Designing a minibinder for acyl-coenzyme A thioesterase THEM4

Target, THEM4 from the Terrabacteria group: MRDASRCFVCGRDNPIGLKLRFAPEGEGVRAEFTPGDLHVGYEGLVHGGILAALIDDALANIWFTKGMEAVTAKIEVRFRKEVRPGQRLIVTAMPTGSKGGMATARAEVARADGVVVAEGTGLLAVKNDQSGG

Starting binder: DFSEEEVDRAADAGPEAFMRMLRRLAAAAERTSDPRLRERYYRLILRAARRVVWNGKFQIVSEDSGGPRYAGFFPSVEDADEFDRLMLAVIAQ

The two are predicted to dock like this:
Amino acid sequence: MRDASRCFVCGRDNPIGLKLRFAPEGEGVRAEFTPGDLHVGYEGLVHGGILAALIDDALANIWFTKGMEAVTAKIEVRFRKEVRPGQRLIVTAMPTGSKGGMATARAEVARADGVVVAEGTGLLAVKNDQSGG
Amino acid sequence: DFSEEEVDRAADAGPEAFMRMLRRLAAAAERTSDPRLRERYYRLILRAARRVVWNGKFQIVSEDSGGPRYAGFFPSVEDADEFDRLMLAVIAQ
């Protein structure tokens, strides 16, 4: 298992880490995150790069929470709404397809009121579970 | 036909060799009417892709005459787009 203890998004040992804790939810994962004043870009808005990092990590955690490893080949992110510090976010991701150790997945970041603020898709290489084929 | 060894060697040889091999496999998959052979070509495409992604070849900074190159596997946006479309198509099969 690759060491993620200092991951910016979910690593417990990263002193500036976001500390998300992804948990299984159906075939996917869910976590919560409330950004603070240190996560802003300009005009007091949460930096889009923070949202992109949440999406990237959520996609990989689909496999990580199952004891598997995944490496991102590509993500694509669309930003829908502005986010301000203090707004609680729900981060979800789910797989959308897999074949031969390659997988696709999608993720969303929504405010607690259900408004989607960012969404993404990813292509990942996943460590095979040794089933062959 | 293609062997796993030859596909692995192409994946290991760098982005240009990798893309050439993917194009050869994709063309072979498109031209055959045999679904078992098409599936084998799809599996070889995925084998090469997984190998490149898993082995961490996406972040290579090499010396150049004009300054450092940014990390990235593909030599062009066109190659990256082609790879993406191929992956989505093959995974959907």

All structures and binding outcomes here are computed predictions, not measurements.

Problem: Binder Leu46, in helix 3, rests against target Lys99, Gly100 and Met102. Is mutating leucine 46 to asparagine predicted to weaken or strengthen association?

Solution: It weakens it greatly, and no reliable complex is modelled. A short polar amide probably cannot replace leucine's hydrophobic contact. The starting binder remains the template, the best design so far.

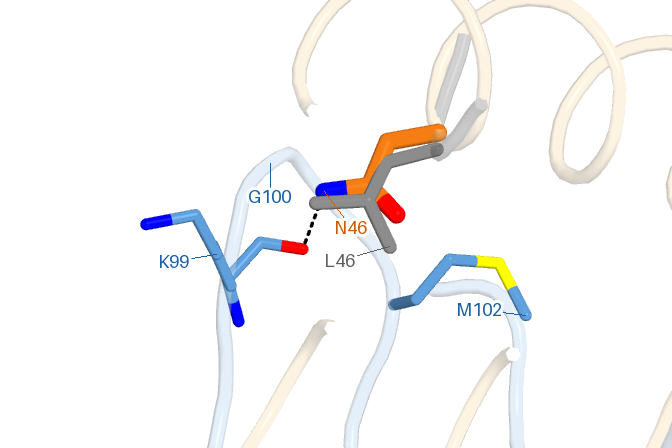
Leucine 46 to asparagine, with the old side chain gray, the new one orange, and target Lys99, Gly100 and Met102 blue. These views use one predicted model apiece and draw its polar contacts as dashes; the text goes by what most predictions agree on, which may be fewer bonds.

Problem: At the same site, is predicted binding gained or reduced with leucine 46 to arginine?

Solution: Sharply reduced, again without a dependable pose. Positive charge likely suits neither target Met102 nor Lys99.

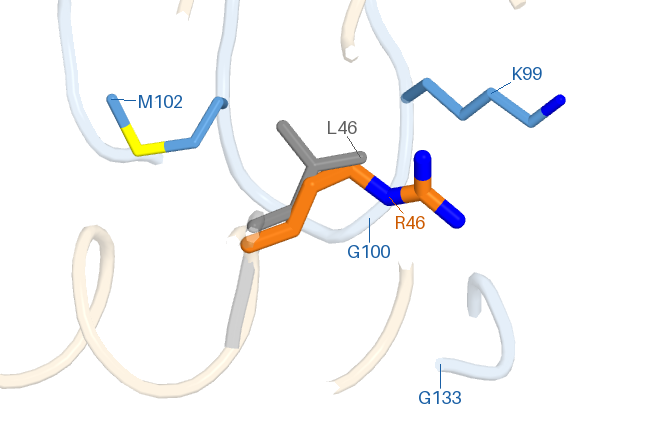
Leucine 46 to arginine, with target Lys99, Gly100 and Met102.

Problem: Binder Ile91, in helix 4, covers target Gly97, Ser98 and Met102. Is it correct that the isoleucine 91 to serine variant outperforms the template in predicted binding?

Solution: No, it falls far short, with no trustworthy placement. Small, polar serine presumably leaves this patch uncovered.

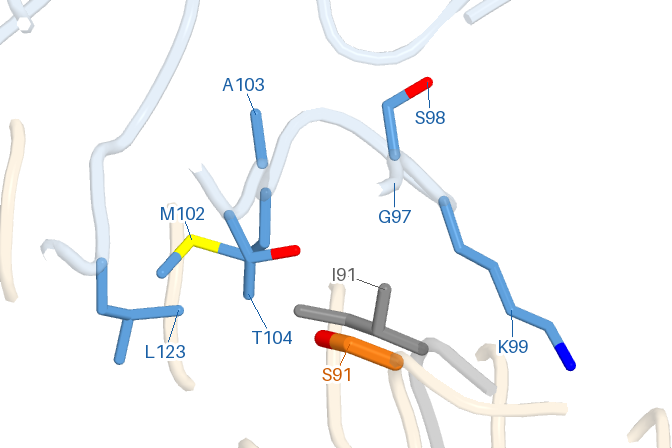
Isoleucine 91 to serine, with target Gly97, Ser98 and Met102.

Problem: The binder's terminal Gln93 grazes target Lys99. Does glutamine 93 to tyrosine improve predicted binding over the template?

Solution: No, it declines. Tyrosine also just grazes target Lys99. That lysine gains a hydrogen bond to binder Val90's backbone but loses its salt bridge with binder Glu39, which may explain the decline.

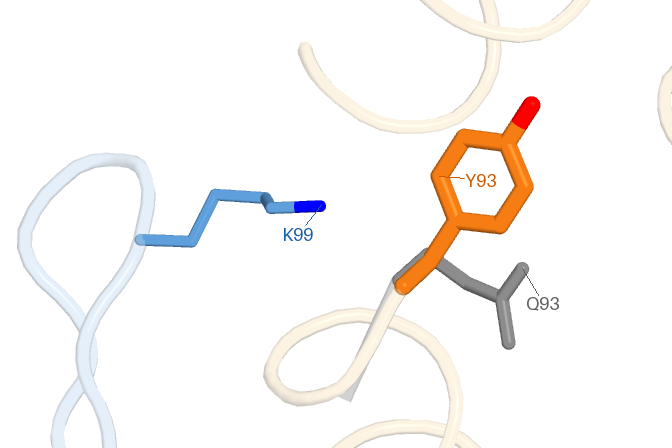
Glutamine 93 to tyrosine, with target Lys99.

Problem: Binder Ile60 and Glu63, in strand 1, and loop residue Ser65 make no lasting target contact. Is the binder expected to bind better with isoleucine 60 to tyrosine, glutamate 63 to isoleucine and serine 65 to aspartate?

Solution: Yes, and this variant becomes the template. Binder Tyr60 lies against target Lys74 and forms backbone hydrogen bonds with target Ala73 and Ile75, while binder Ser62 pairs with target Val77. Binder Ile63 meets target Phe79; Asp65 stays free. Pairing of binder and target strands probably drives the gain, though no mutation can be credited alone.

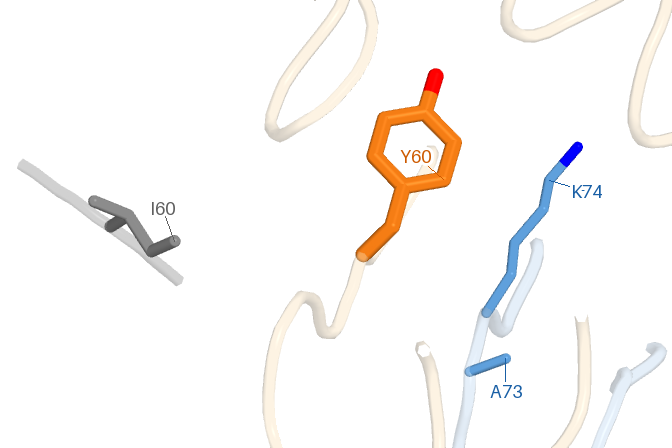
Isoleucine 60 to tyrosine, with the old binder overlaid on the new pose, beside target Ala73 and Lys74.

Problem: Binder Arg43, in helix 3, touches the similarly charged target Lys99. Does arginine 43 to phenylalanine weaken or strengthen the modelled association?

Solution: Neither, so the template stands. The ring contacts target Lys99 and Gly100, but binder Arg50 loses a hydrogen bond to target Val126's backbone, perhaps offsetting any relief from repulsion.

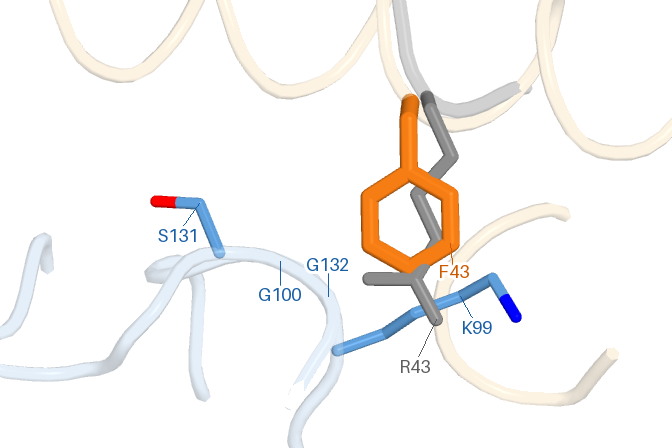
Arginine 43 to phenylalanine, with target Lys99 and Gly100.

Problem: Binder Glu39 forms a salt bridge with target Lys99, Val53 sits on target Val71, Ala73 and Ala125, and loop residue Phe58 touches target Ala73. Is predicted binding gained or reduced with glutamate 39 to aspartate, valine 53 to aspartate and phenylalanine 58 to isoleucine?

Solution: Greatly reduced. Binder Ile58 reaches target Thr72 and Ala73, but the salt bridge disappears, Asp53 disengages and Trp54 shifts. Charge facing a hydrophobic patch is a plausible cause.

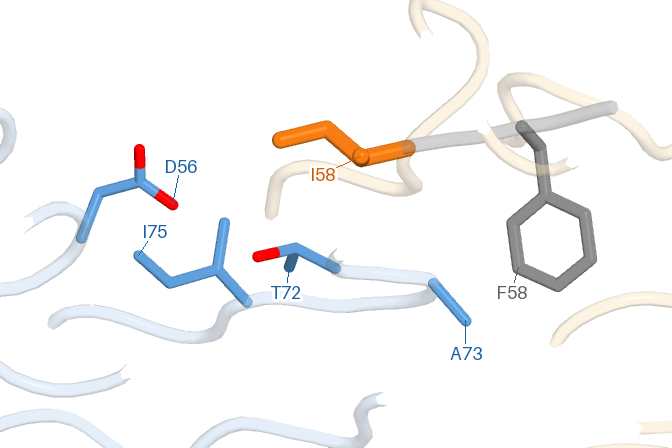
Phenylalanine 58 to isoleucine, with the old binder overlaid on the new pose, near target Thr72 and Ala73.

Problem: Binder Tyr60 pairs with the target strand and leans on target Lys74. Is it correct that tyrosine 60 to arginine outperforms the template in predicted binding?

Solution: Correct, and it becomes the template. Arginine keeps the same contacts while bringing like charge near target Lys74, so the contacts do not explain the gain.

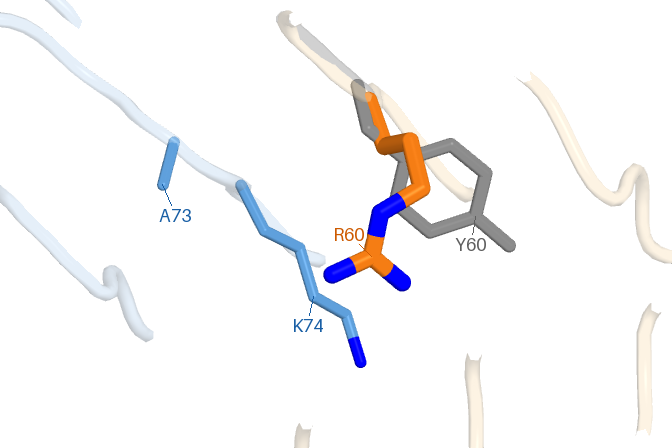
Tyrosine 60 to arginine, with target Ala73 and Lys74.

Problem: Binder Arg50 touches target Gly101, Met102 and Val126; Arg60 adjoins target Lys74; and loop residue Asp64 contacts target Glu76, Val77 and Arg78. Does predicted binding improve with arginine 50 to lysine, arginine 60 to glutamine and aspartate 64 to glutamate?

Solution: No, it declines steeply. Backbone pairing survives, but binder Lys50 leaves target Met102 and Glu64 leaves target Glu76. Lost packing may outweigh the removal of like-charge pairs.

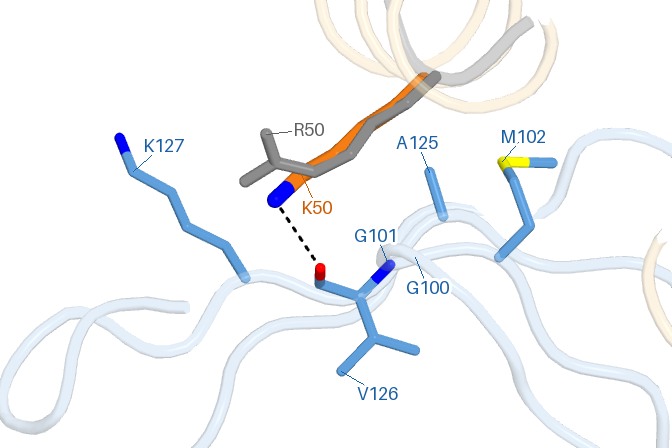
Arginine 50 to lysine, with target Gly101, Met102 and Val126.

Problem: Binder Glu39 and Leu46 both meet target Lys99, and Arg60 flanks target Lys74. Is binding expected to be better with glutamate 39 to aspartate, leucine 46 to methionine and arginine 60 to leucine?

Solution: No, much worse. All three replacements keep their partners, salt bridge included, so the contacts leave the drop unexplained.

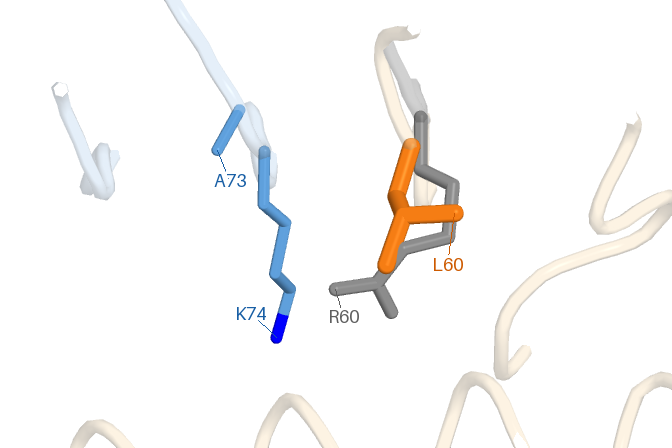
Arginine 60 to leucine, with target Ala73 and Lys74.

Problem: Binder Ile91 now spans target Gly97, Ser98, Met102 and Ala103. Does isoleucine 91 to alanine weaken or strengthen predicted association?

Solution: It weakens it greatly. Alanine gains a backbone hydrogen bond with target Lys99 but retains only Met102 among its former partners. Together with the serine variant, this suggests that bulk matters here.

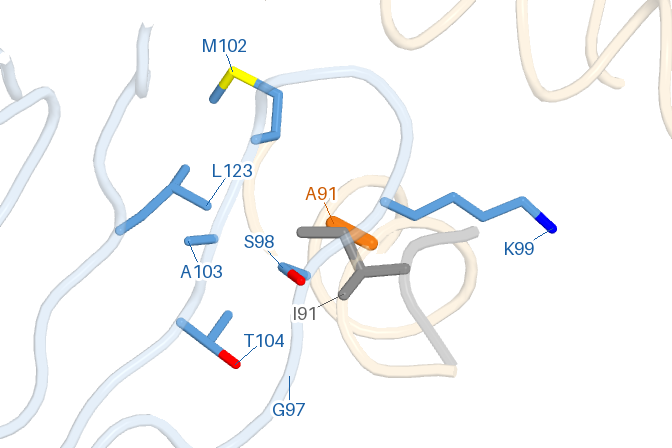
Isoleucine 91 to alanine, with target Gly97, Ser98, Lys99, Met102 and Ala103.

Problem: Binder Gln59 brushes target Thr72 and Ala73, Ile63 contacts target Phe79, and Asp64 pairs with target Val77. Is modelled binding gained or reduced with glutamine 59 to asparagine, isoleucine 63 to valine and aspartate 64 to proline?

Solution: Reduced. Binder Asn59 remains peripheral, Val63 hardly reaches target Phe79, and Pro64, lacking an amide hydrogen, loses the backbone bond. The strand pairing probably frays.

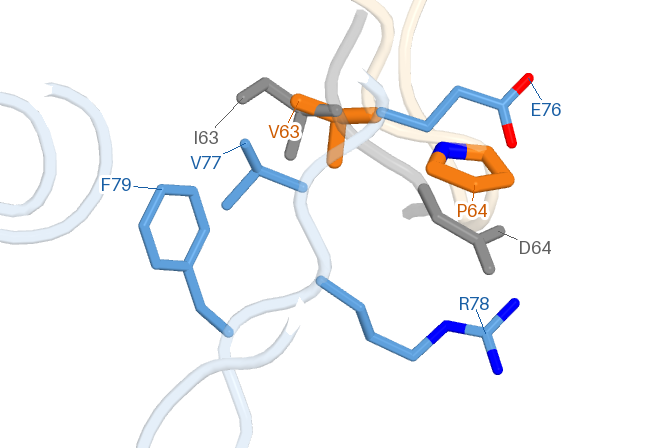
Aspartate 64 to proline and isoleucine 63 to valine, with target Glu76, Val77, Arg78 and Phe79.

Problem: Binder Glu39 pairs with target Lys99, while Arg50 and Ile91 both touch target Met102. Is it correct that glutamate 39 to serine, arginine 50 to alanine and isoleucine 91 to proline together outperform the template in predicted binding?

Solution: No, they underperform badly. The salt bridge vanishes, binder Ala50 keeps only target Met102, and Pro91 leaves its patch, possibly distorting helix 4. Any of these could contribute.

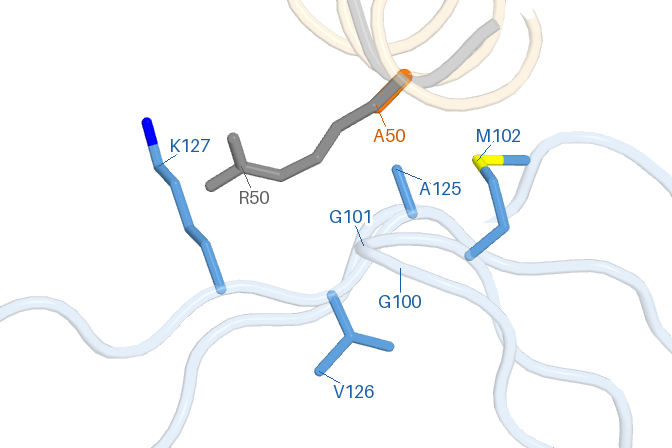
Arginine 50 to alanine, with target Gly101, Met102 and Val126.

Problem: Binder Leu46 and Ala49 adjoin target Met102, and Arg60 lies along target Lys74. Does predicted binding improve with leucine 46 to aspartate, alanine 49 to glutamate and arginine 60 to alanine?

Solution: No, it falls heavily, and no convincing complex emerges. Carboxylates likely suit the methionine surface poorly.

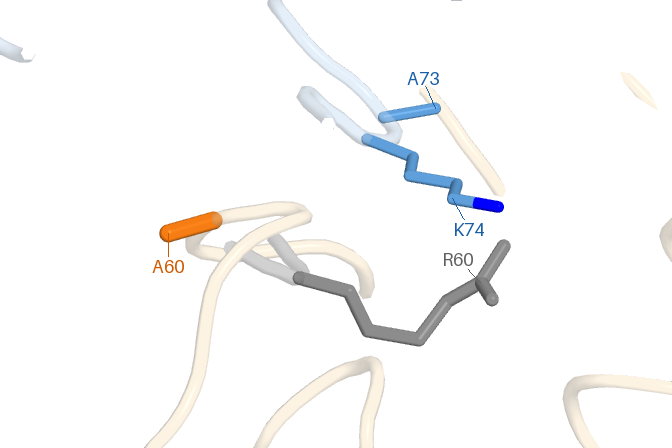
Arginine 60 to alanine, with the variant overlaid on the earlier pose, near target Ala73 and Lys74.

Problem: Binder Leu46 contacts target Met102, Trp54 spreads over a target surface including Glu69, Val71 and Ala125 through Lys127, and Phe83 meets target Leu123. Is binding expected to be better with leucine 46 to glutamine, tryptophan 54 to valine and phenylalanine 83 to valine?

Solution: No, far worse, with no reliable pose. Both helices lose hydrophobic surface, the probable cause.

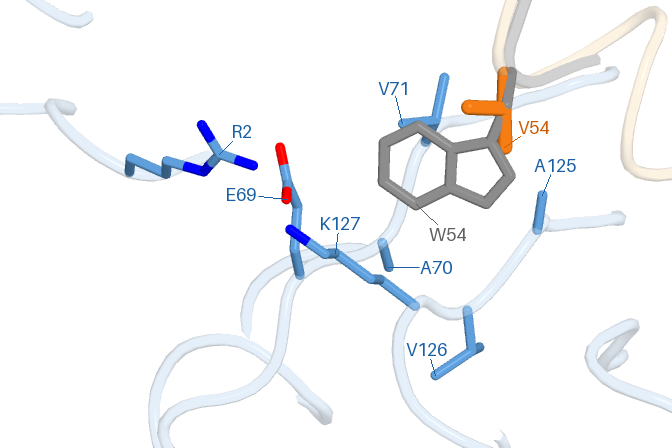
Tryptophan 54 to valine, with target Glu69, Val71, Ala125, Val126 and Lys127.

Problem: Binder Leu46 sits by target Met102, Asp84 forms a salt bridge with target Lys74, and Leu88 skims target Thr104. Do leucine 46 to methionine, aspartate 84 to glutamate and leucine 88 to methionine weaken or strengthen predicted association?

Solution: They weaken it greatly. The old contacts persist and binder Met88 adds target Leu123, although Asp64 loses packing with target Glu76 and Arg78. Methionine 46 appears in another poor variant, but is never tested alone.

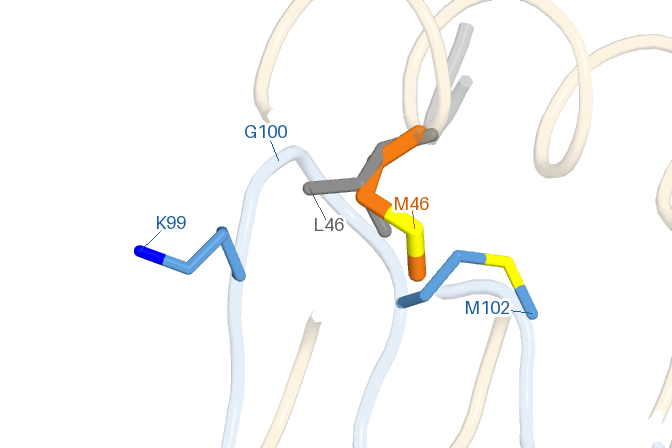
Leucine 46 to methionine, with target Lys99, Gly100 and Met102.

Problem: Binder Arg43 touches target Lys99, Arg50 touches target Met102, and Trp54 covers target Ala125 and Val126. Is modelled binding gained or reduced with arginine 43 to aspartate, arginine 50 to asparagine and tryptophan 54 to tyrosine?

Solution: Reduced. Binder Asp43 disengages, while Asn50 and Tyr54 add hydrogen bonds to target Gly101 and Glu69, respectively. These apparently cannot replace the packing lost at target Met102, Ala125 and Val126.

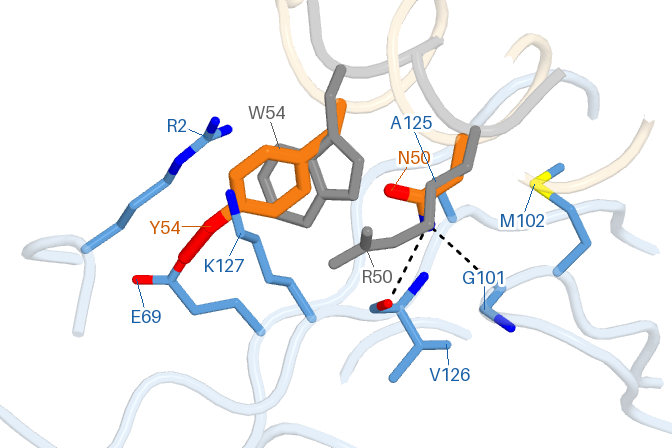
Tryptophan 54 to tyrosine and arginine 50 to asparagine, with target Glu69, Gly101, Met102, Ala125 and Val126.

Problem: Binder Arg43 neighbours target Lys99, Asn55 in helix 3 has no stable contact, and Ser62 pairs with target Ile75 and Val77. Is it correct that arginine 43 to asparagine, asparagine 55 to glutamine and serine 62 to asparagine together outperform the template in predicted binding?

Solution: Correct, and this variant becomes the template. Binder Asn43 removes a like-charge pair, Gln55 stays free, and Asn62 adds contact with target Glu76. Credit is uncertain, especially since removing that charge with phenylalanine brought no gain.

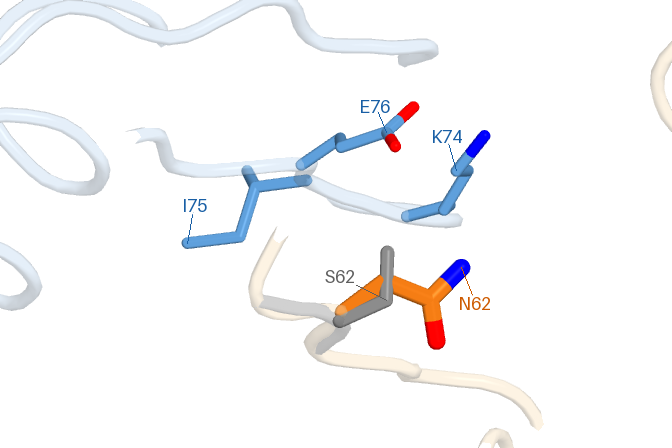
Serine 62 to asparagine, with target Lys74, Ile75 and Glu76.

The best design, predicted to bind far better than the starting one, is: DFSEEEVDRAADAGPEAFMRMLRRLAAAAERTSDPRLRERYYNLILRAARRVVWQGKFQRVNIDDGGPRYAGFFPSVEDADEFDRLMLAVIAQ

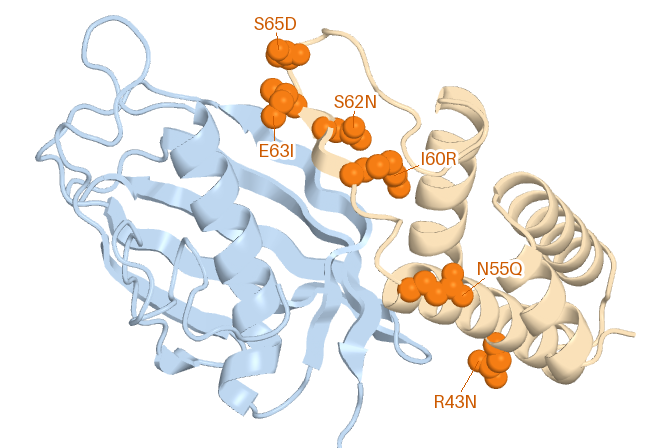
The final complex, with the target pale blue, the binder pale orange, and side chains that differ from the start as orange spheres.

The predictions favor a binder strand, positions 60 to 64, paired along target Ala73 to Phe79, with arginine at 60, asparagine at 62 and isoleucine at 63. They favor binder Leu46 and bulky Ile91 around target Met102, with small Ala49 and long Arg50 alongside. Binder Val53 and Trp54 cover the surface around target Val71 and Ala125, and Phe83 and Met87 cover target Leu123. Acidic binder Glu39 and Asp84 complement target Lys99 and Lys74. Only Leu46, Ile91 and Arg60 among these have direct support from single mutations. The predictions disfavor polar or charged residues at 46 and small ones at 91 and, less certainly, charges on hydrophobic patches, smaller side chains at 50 and 54, and proline at the end of the paired strand.